# Tuning a nanobody against a DUF3168 protein

A tryptophan, flanked by a proline and a tyrosine, marks this site on a DUF3168 domain-containing protein from Bradyrhizobium. The site also includes a glutamate-bearing strand, a helical phenylalanine and two arginines.

Target sequence: MSDTPVLATFPATIQLTAQHVADQIIAAFEGGSNYWIEEVTPKKGRELAKERPWYACPNVWSGDFLIEIKVQEDKAYELTPASIKTGLDYLSKQAASRIAEIVEENGDAETGDVFLQACLFGDIVYG

Starting nanobody (VHH): EVQLVESGGGLVQPGGSLRLSCAASGFTFKSYGVSWVRQAPGKGLEWIGTIYGIVSEEYNPSLKSLVTISRDNSKNTLYLQMNSLRAEDTATYYCAANENFSSGGRIGALDYWGQGTTVTVSS

Folding the sequences together gives this model.
């Protein structure tokens, strides 16, 4: 194993925009997460979208949204603004490279799926 | 090969209801945007609504109170429920699909079209 010790530990400030969130949601809903999601229903917040599809509009994600994610018969989860904090907490501790992909806008469908699961579950449950 | 087949059209009296079906093959609804579009005789195409894969439907605001789009994933079939029909709802109704979800609701960007099913609303 490596004999290289930890040289330094330091905090960093990373700013996540509504556009970053919208981009990850697009990646998840349009391909990345369809292997485990049955249906997505906006319960609150869709009215903020000015263009179609509603989930691509950053205004939705900067608002007070409530999105229902149905995963199997009789089971659904809620995606809310608090979910974003949950997701970032998980990613910063367990998958910091995914945060870099999101902020640098070089992720893929898997990045979106990981982001969504981290937000909903505080963990990676599917895949 | 992507194929879409509409059915359920016919003659209906004003105030009546009708449910159209769109049977899809060669793809699953989770992977495509799927739209209902209609064309009244002598008129242009009018977008009715779109389901974006796993995301629930969006509607043309002017038709939203008159129609309901639903799906049955086990049958790979999309439905258009129309209520309180009027003579101006007489049209050919098409089901259309596209791989690019952001193109949903943009009739010119729909890649695959069914043959259409004709609805006539007449007293």
């Amino acid at each position: 194993m490596s004999d290289t010790p930890v040289l330094a530990t330091f905090p960093a400030t990373i700013q996540l925009t509504a556009q970053h969130v919208a981009d990850q949601i697009i990646a998840a809903f349009e391909g990345g997460s369809n292997y485990w999601i049955e249906e997505v229903t906006p319960k609150k917040g869709r009215e903020l979208a000015k263009e179609r599809p509603w989930y691509a509009c950053p205004n939705v994600w900067s608002g007070d949204f409530l999105i229902e994610i149905k995963v199997q018969e009789d089971k659904a989860y809620e995606l809310t603004p608090a979910s974003i904090k949950t997701g970032l907490d998980y990613l910063s501790k367990q998958a910091a490279s995914r945060i870099a992909e999101i902020v640098e806008e070089n992720g893929d469908a898997e990045t979106g799926d990981v982001f969504l699961q981290a937000c909903l579950f505080g963990d990676i449950v599917y895949g | 090969e992507v194929q879409l087949v509409e059915s359920g059209g016919g003659l209906v009296q004003p105030g009546g209801s009708l449910r159209l079906s769109c049977a899809a093959s060669g793809f699953t609804f989770k992977s495509y945007g799927v739209s209902w579009v209609r064309q009244a005789p002598g008129k242009g195409l009018e977008w009715i609504g779109t389901i974006y894969g796993i995301v629930s439907e969006e509607y043309n605001p002017s038709l939203k109170s008159l129609v309901t789009i639903s799906r049955d994933n086990s049958k790979n079939t999309l439905y258009l429920q129309m209520n309180s029909l009027r003579a101006e709802d007489t049209a050919t109704y098409y089901c259309a699909a596209n791989e690019n979800f952001s193109s949903g609701g943009r009739i010119g960007a729909l890649d695959y079209w069914g043959q259409g099913t004709t609805v006539t609303v007449s007293s």

Numbering runs sequentially along each chain, not by an antibody scheme. Every structure here is predicted, and every effect comes from comparing computed interfaces rather than from measurement. Each step alters the current lead, the best design up to that point.

## Step 1: K30F

Given K30F, the model expects weaker binding. In CDR1, Lys30 hydrogen-bonds to the backbone of target Asn34 and Ile37, whereas Phe30 offers only a bond from its own backbone to Asn34. Losing the lysine's hydrogen-bond donor is the likely cost. The starting design remains the current lead.

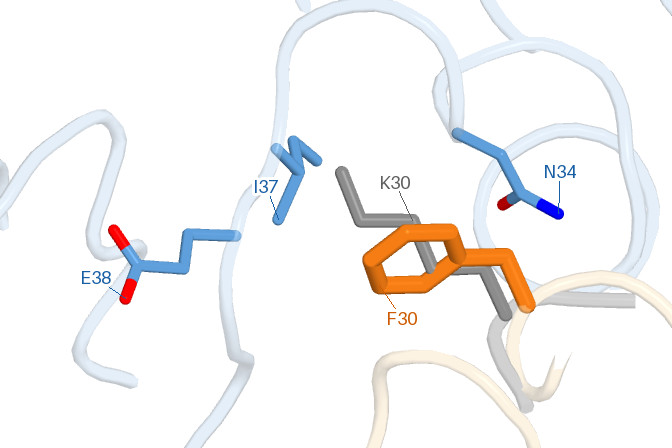
K30F beside target Asn34, Ile37 and Glu38, with the old side chain gray, the new one orange and target residues blue. In every panel, a dashed line is a polar contact in that particular model; the text goes by what most predictions agree on, which may be fewer bonds.

## Step 2: F101I

For the F101I variant, predicted binding strength grows. Both side chains at this CDR3 position rest against target Glu30, and the binder's Ser102 now meets target Pro53. The smaller isoleucine may let the loop settle closer. F101I is carried forward.

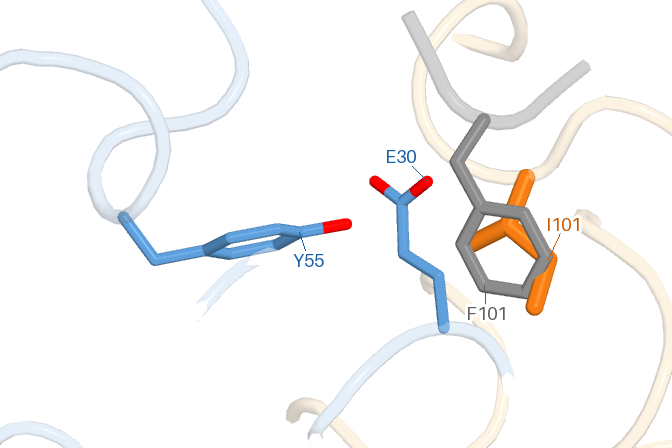
F101I with target Glu30 and Tyr55.

## Step 3: I54Y and S56R

After I54Y and S56R, modelled binding is sharply reduced. In the current lead's CDR2, Ile54 nestles among target Phe29, Asn34, Ile37 and Val40, and both it and Ser56 form backbone hydrogen bonds with Val40. The variant cannot be placed reliably. Two bulky side chains may obstruct this close pairing, though their effects cannot be separated. Neither is kept.

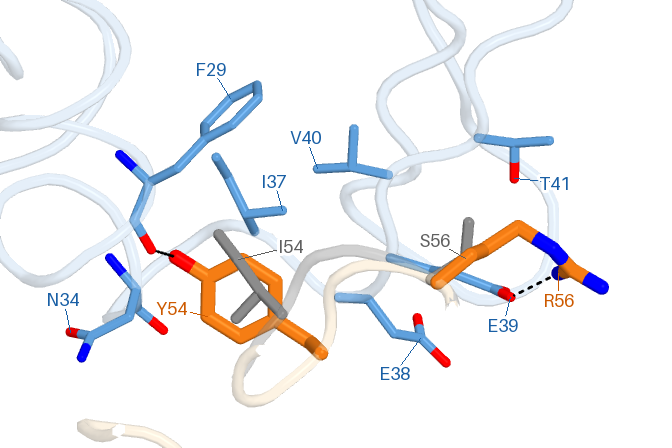
I54Y and S56R with target Phe29, Asn34 and Ile37 through Thr41.

## Step 4: G105N

Given G105N, the model expects essentially unaltered binding. Gly105 in CDR3 hydrogen-bonds through its backbone to target Arg52. Asn105 leans against that arginine instead, as does the binder's Glu58. The trade appears even, and the current lead stands.

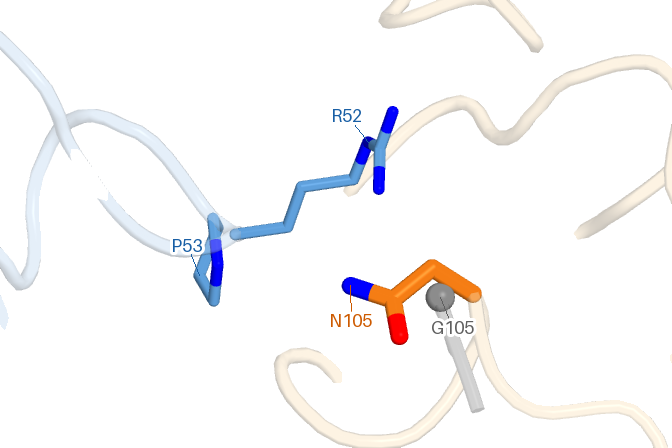
G105N with target Arg52 and Pro53.

## Step 5: N98T and G105S

With N98T and G105S, both in CDR3, computed binding strengthens. Ser105 hydrogen-bonds to target Arg52 in place of glycine's backbone bond, while position 98 has no stable target contact before or after. Elsewhere, binder Glu58 gains contact with Arg52, and binder Val55 loses touch with target Val40. The serine hydroxyl may help, but so might an indirect effect of Thr98. Both changes are carried forward.

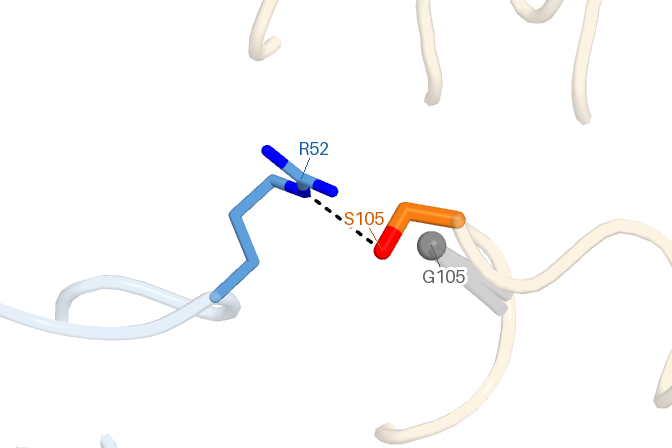
G105S with target Arg52.

## Step 6: S105D

Binding after S105D is predicted to be about unchanged. Asp105 replaces serine's hydrogen bond with a salt bridge to target Arg52, and binder Glu58 gains one to target Arg46. However, binder Lys30 parts from target Glu38, and binder Ser102 loses a hydrogen bond to target Glu30. Gains and losses seem to cancel, so Ser105 stays.

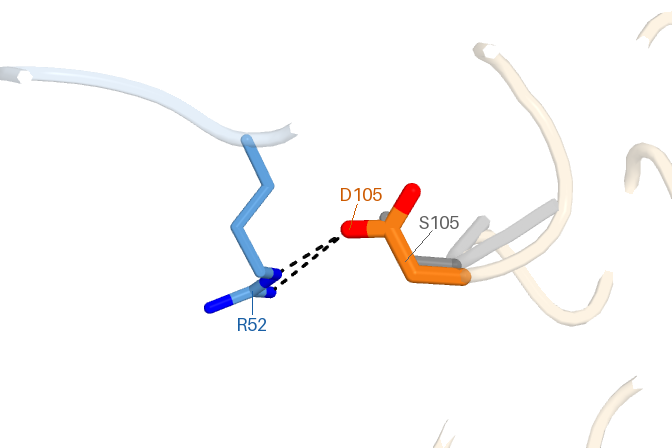
S105D with target Arg52.

## Step 7: I54V

Given I54V, the model expects similar binding. The shorter valine still touches target Phe29, Asn34 and Ile37 and keeps the backbone bond to Val40. It stops packing against Val40, but the binder's Val55 takes up that contact, which may compensate. The current lead keeps Ile54.

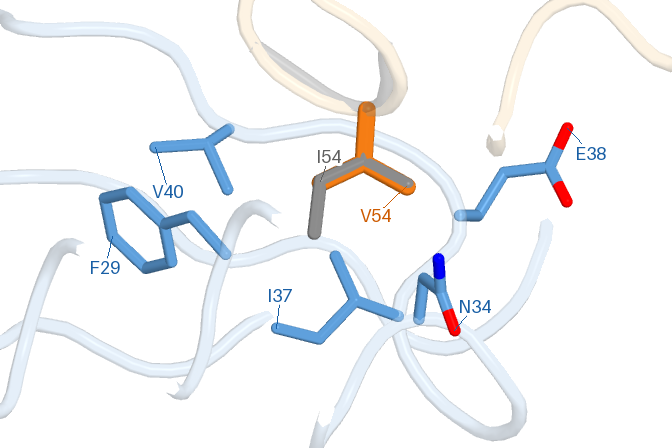
I54V among target Phe29, Asn34, Ile37, Glu38 and Val40.

## Step 8: I54G and S105G

For the variant with I54G and S105G, predicted binding strength shrinks drastically. The glycines remove Ile54's hydrophobic side chain and the Ser105 hydroxyl that bonds to target Arg52, and no dependable pose emerges. Earlier leads tolerate Gly105, so suspicion falls mainly on position 54, although this step does not isolate it. Both changes are dropped.

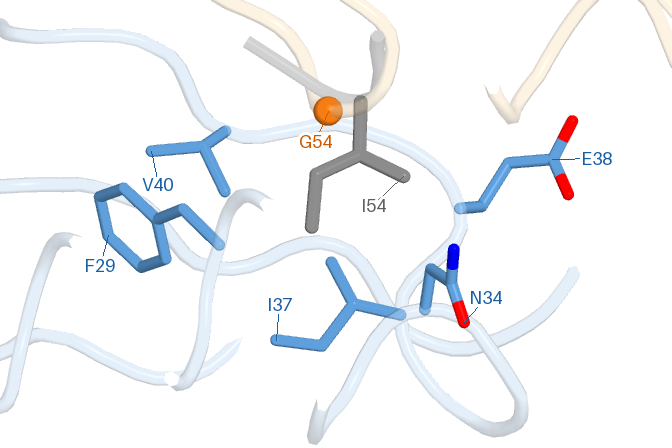
I54G laid onto the earlier design's pose, with target Phe29, Asn34, Ile37, Glu38 and Val40.

## Step 9: E57P and G104A

After E57P and G104A, modelled binding is improved. Glu57 in CDR2 makes a backbone hydrogen bond to target Arg46 but sits near the similarly charged target Glu39. Pro57 has no lasting target contact, and neither does glycine or alanine at CDR3 position 104. Relief of charge repulsion is plausible, as is loop stiffening by either change. Both join the current lead.

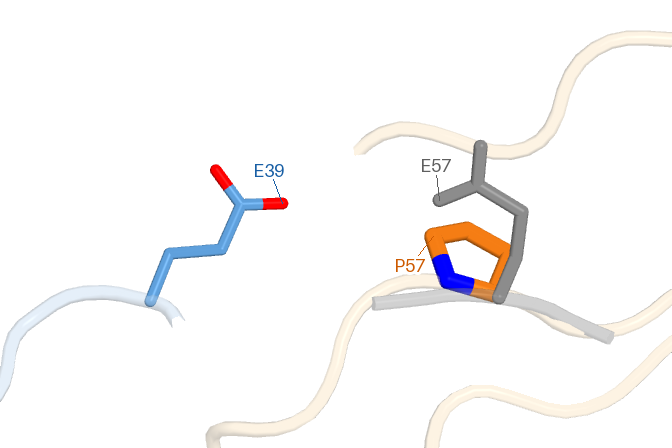
E57P with target Glu39.

## Step 10: S31D

Given S31D, the model expects binding to stay much the same. Ser31 in CDR1 only grazes target Asn34, whereas Asp31 hydrogen-bonds to it. Such a bond may merely replace one to water. The change is not kept.

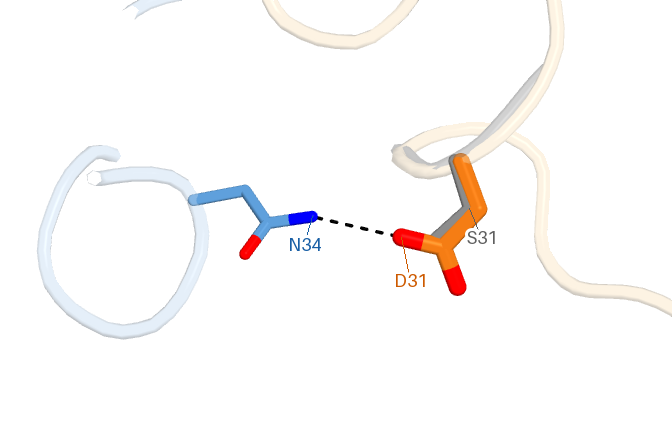
S31D with target Asn34.

## Step 11: E58R

For the E58R variant, computed binding strength falls steeply. In the current lead, Glu58 of CDR2 forms a salt bridge with target Arg46 and lies against Arg52 and Trp54. Arg58 trades these for a hydrogen bond to the backbone of target Lys50. Binder Trp47 also loses Arg52, and binder Ser102 loses its backbone bond to target Glu30. A positive charge probably fits poorly beside two arginines, and Glu58 stays.

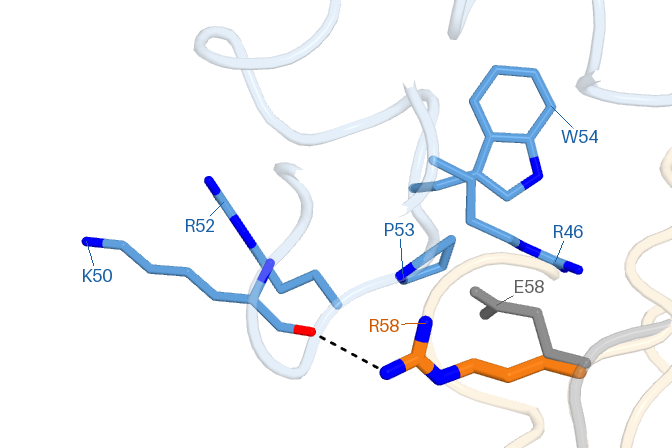
E58R with target Arg46, Lys50, Arg52, Pro53 and Trp54.

## Step 12: V55P and I101T

Binding after V55P and I101T is predicted to be greatly reduced. Val55 in CDR2 touches three target aromatics, Phe29, Trp54 and Tyr55, and proline gives up Trp54. Thr101 still meets target Glu30. These modest contact differences do not fully explain the drop: proline may strain CDR2, and the more polar threonine may contribute. Neither is kept.

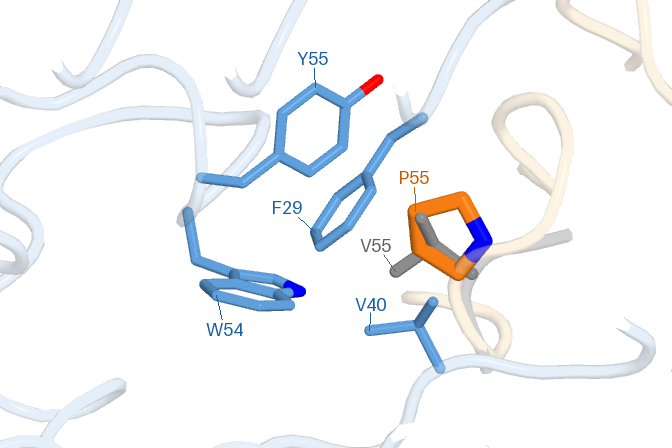
V55P with target Phe29, Val40, Trp54 and Tyr55.

## Step 13: S56G and S105R

Given S56G and S105R, the model expects diminished binding. Gly56 preserves backbone pairing with target Val40 but loses serine's additional bond to it and the contact with target Glu39. Ser105 by now only brushes target Arg52, and Arg105 presses a like charge against it. Binder Glu58 gains a salt bridge to Arg52 but leaves target Trp54, while binder Trp47 and Ser102 lose the same contacts as in step 11. Either change could be responsible, and both are dropped.

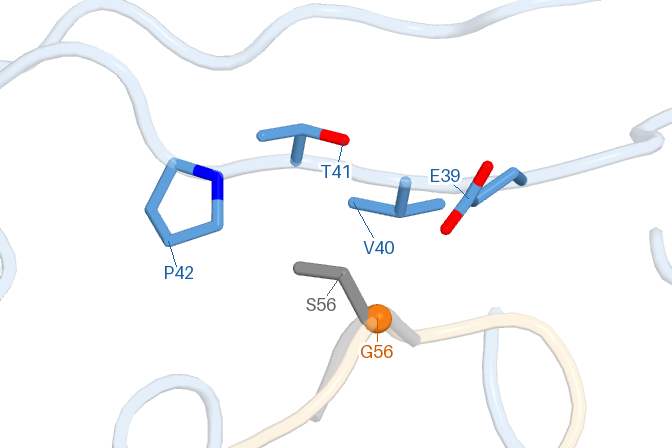
S56G with target Glu39, Val40, Thr41 and Pro42.

## Step 14: S56P and S105G

With S56P and S105G, predicted binding weakens severely. Pro56 touches target Glu39 and Val40 but makes neither of serine's hydrogen bonds, and Gly105 loses the faint contact with target Arg52. Proline has no amide hydrogen or hydroxyl, so broken strand pairing is the likelier cause, though it is not tested alone. The current lead stands.

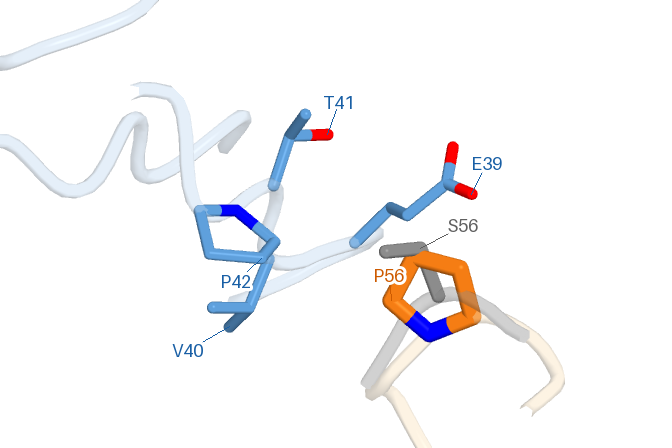
S56P with target Glu39, Val40, Thr41 and Pro42.

## Step 15: S56R and E58Y

After S56R and E58Y, modelled binding is much reduced. The nanobody shifts position, and neither new residue holds a consistent contact. Ser56's bonds to target Val40 and Glu58's salt bridge to target Arg46 vanish together, which suggests that CDR2 has lost its anchoring. Neither change is kept.

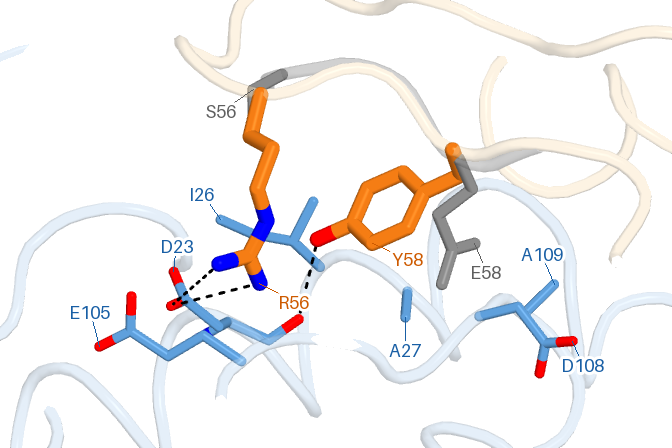
S56R and E58Y, with the old binder laid onto the new pose, near target Asp23, Ile26, Ala27, Glu105, Asp108 and Ala109.

## Step 16: F29L and I54F

Given F29L and I54F, the model expects weaker binding. The binder's position 29, in CDR1, has no stable target contact with either side chain. Phe54 keeps all of isoleucine's partners and adds target Ser33, while binder Val55 regains target Val40. The contacts do not explain the decline; the ring may crowd the site, or Leu29 may support CDR1 less well. Both changes are dropped.

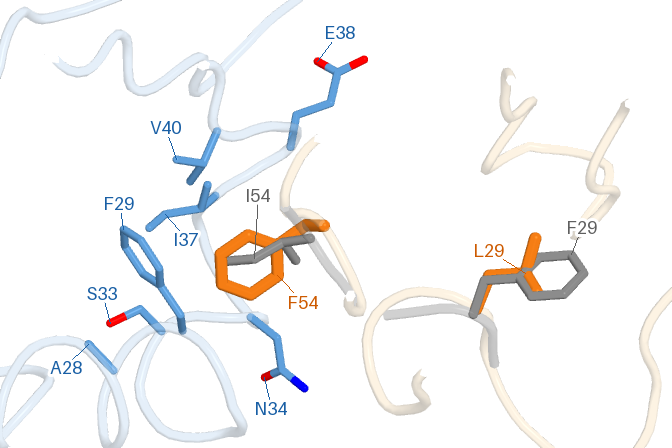
I54F and F29L, with target residues including Phe29, Ser33, Asn34, Ile37 and Val40.

## What this target wants from a binder

The best design overall is the lead from step 9. It carries E57P, N98T, F101I, G104A and G105S, has a confidently modelled interface, and is predicted to bind far better than the start.

Final sequence: EVQLVESGGGLVQPGGSLRLSCAASGFTFKSYGVSWVRQAPGKGLEWIGTIYGIVSPEYNPSLKSLVTISRDNSKNTLYLQMNSLRAEDTATYYCAATENISSASRIGALDYWGQGTTVTVSS

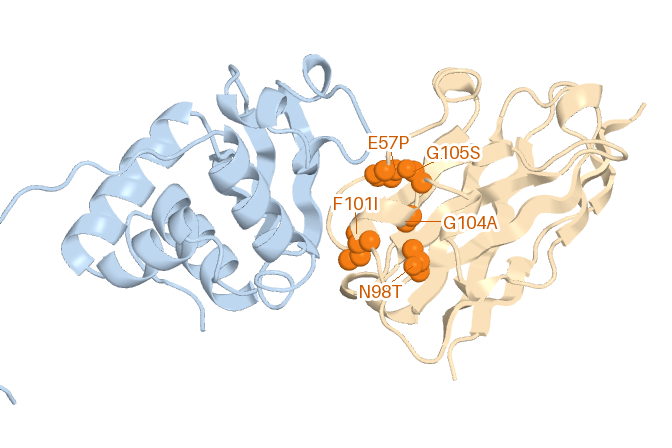
The final complex, with the target pale blue, the binder pale orange and side chains that differ from the start as orange spheres.

The predictions favor an interface built around CDR2, with the backbones of binder positions 54 and 56 paired to target Val40. They favor a medium, branched hydrophobic residue at 54 (isoleucine or valine), valine at 55 against the target's aromatics, serine at 56 for its extra hydrogen bond, and glutamate at 58 facing target Arg46 and Arg52.

Around this core, they prefer lysine to phenylalanine at binder position 30, where it reaches the target backbone and Glu38, and isoleucine to phenylalanine at 101. Serine and aspartate serve about equally at 105, beside target Arg52. Pro57 with Ala104, and Thr98 with Ser105, are supported only as pairs.

The predictions argue against positive charge near the target's arginines, most directly at binder position 58. Paired changes also caution against glycine or aromatics at 54, proline at 55, and glycine, proline or arginine at 56. An added hydrogen bond or salt bridge need not raise predicted affinity, so each is best weighed against what the rest of the interface gives up.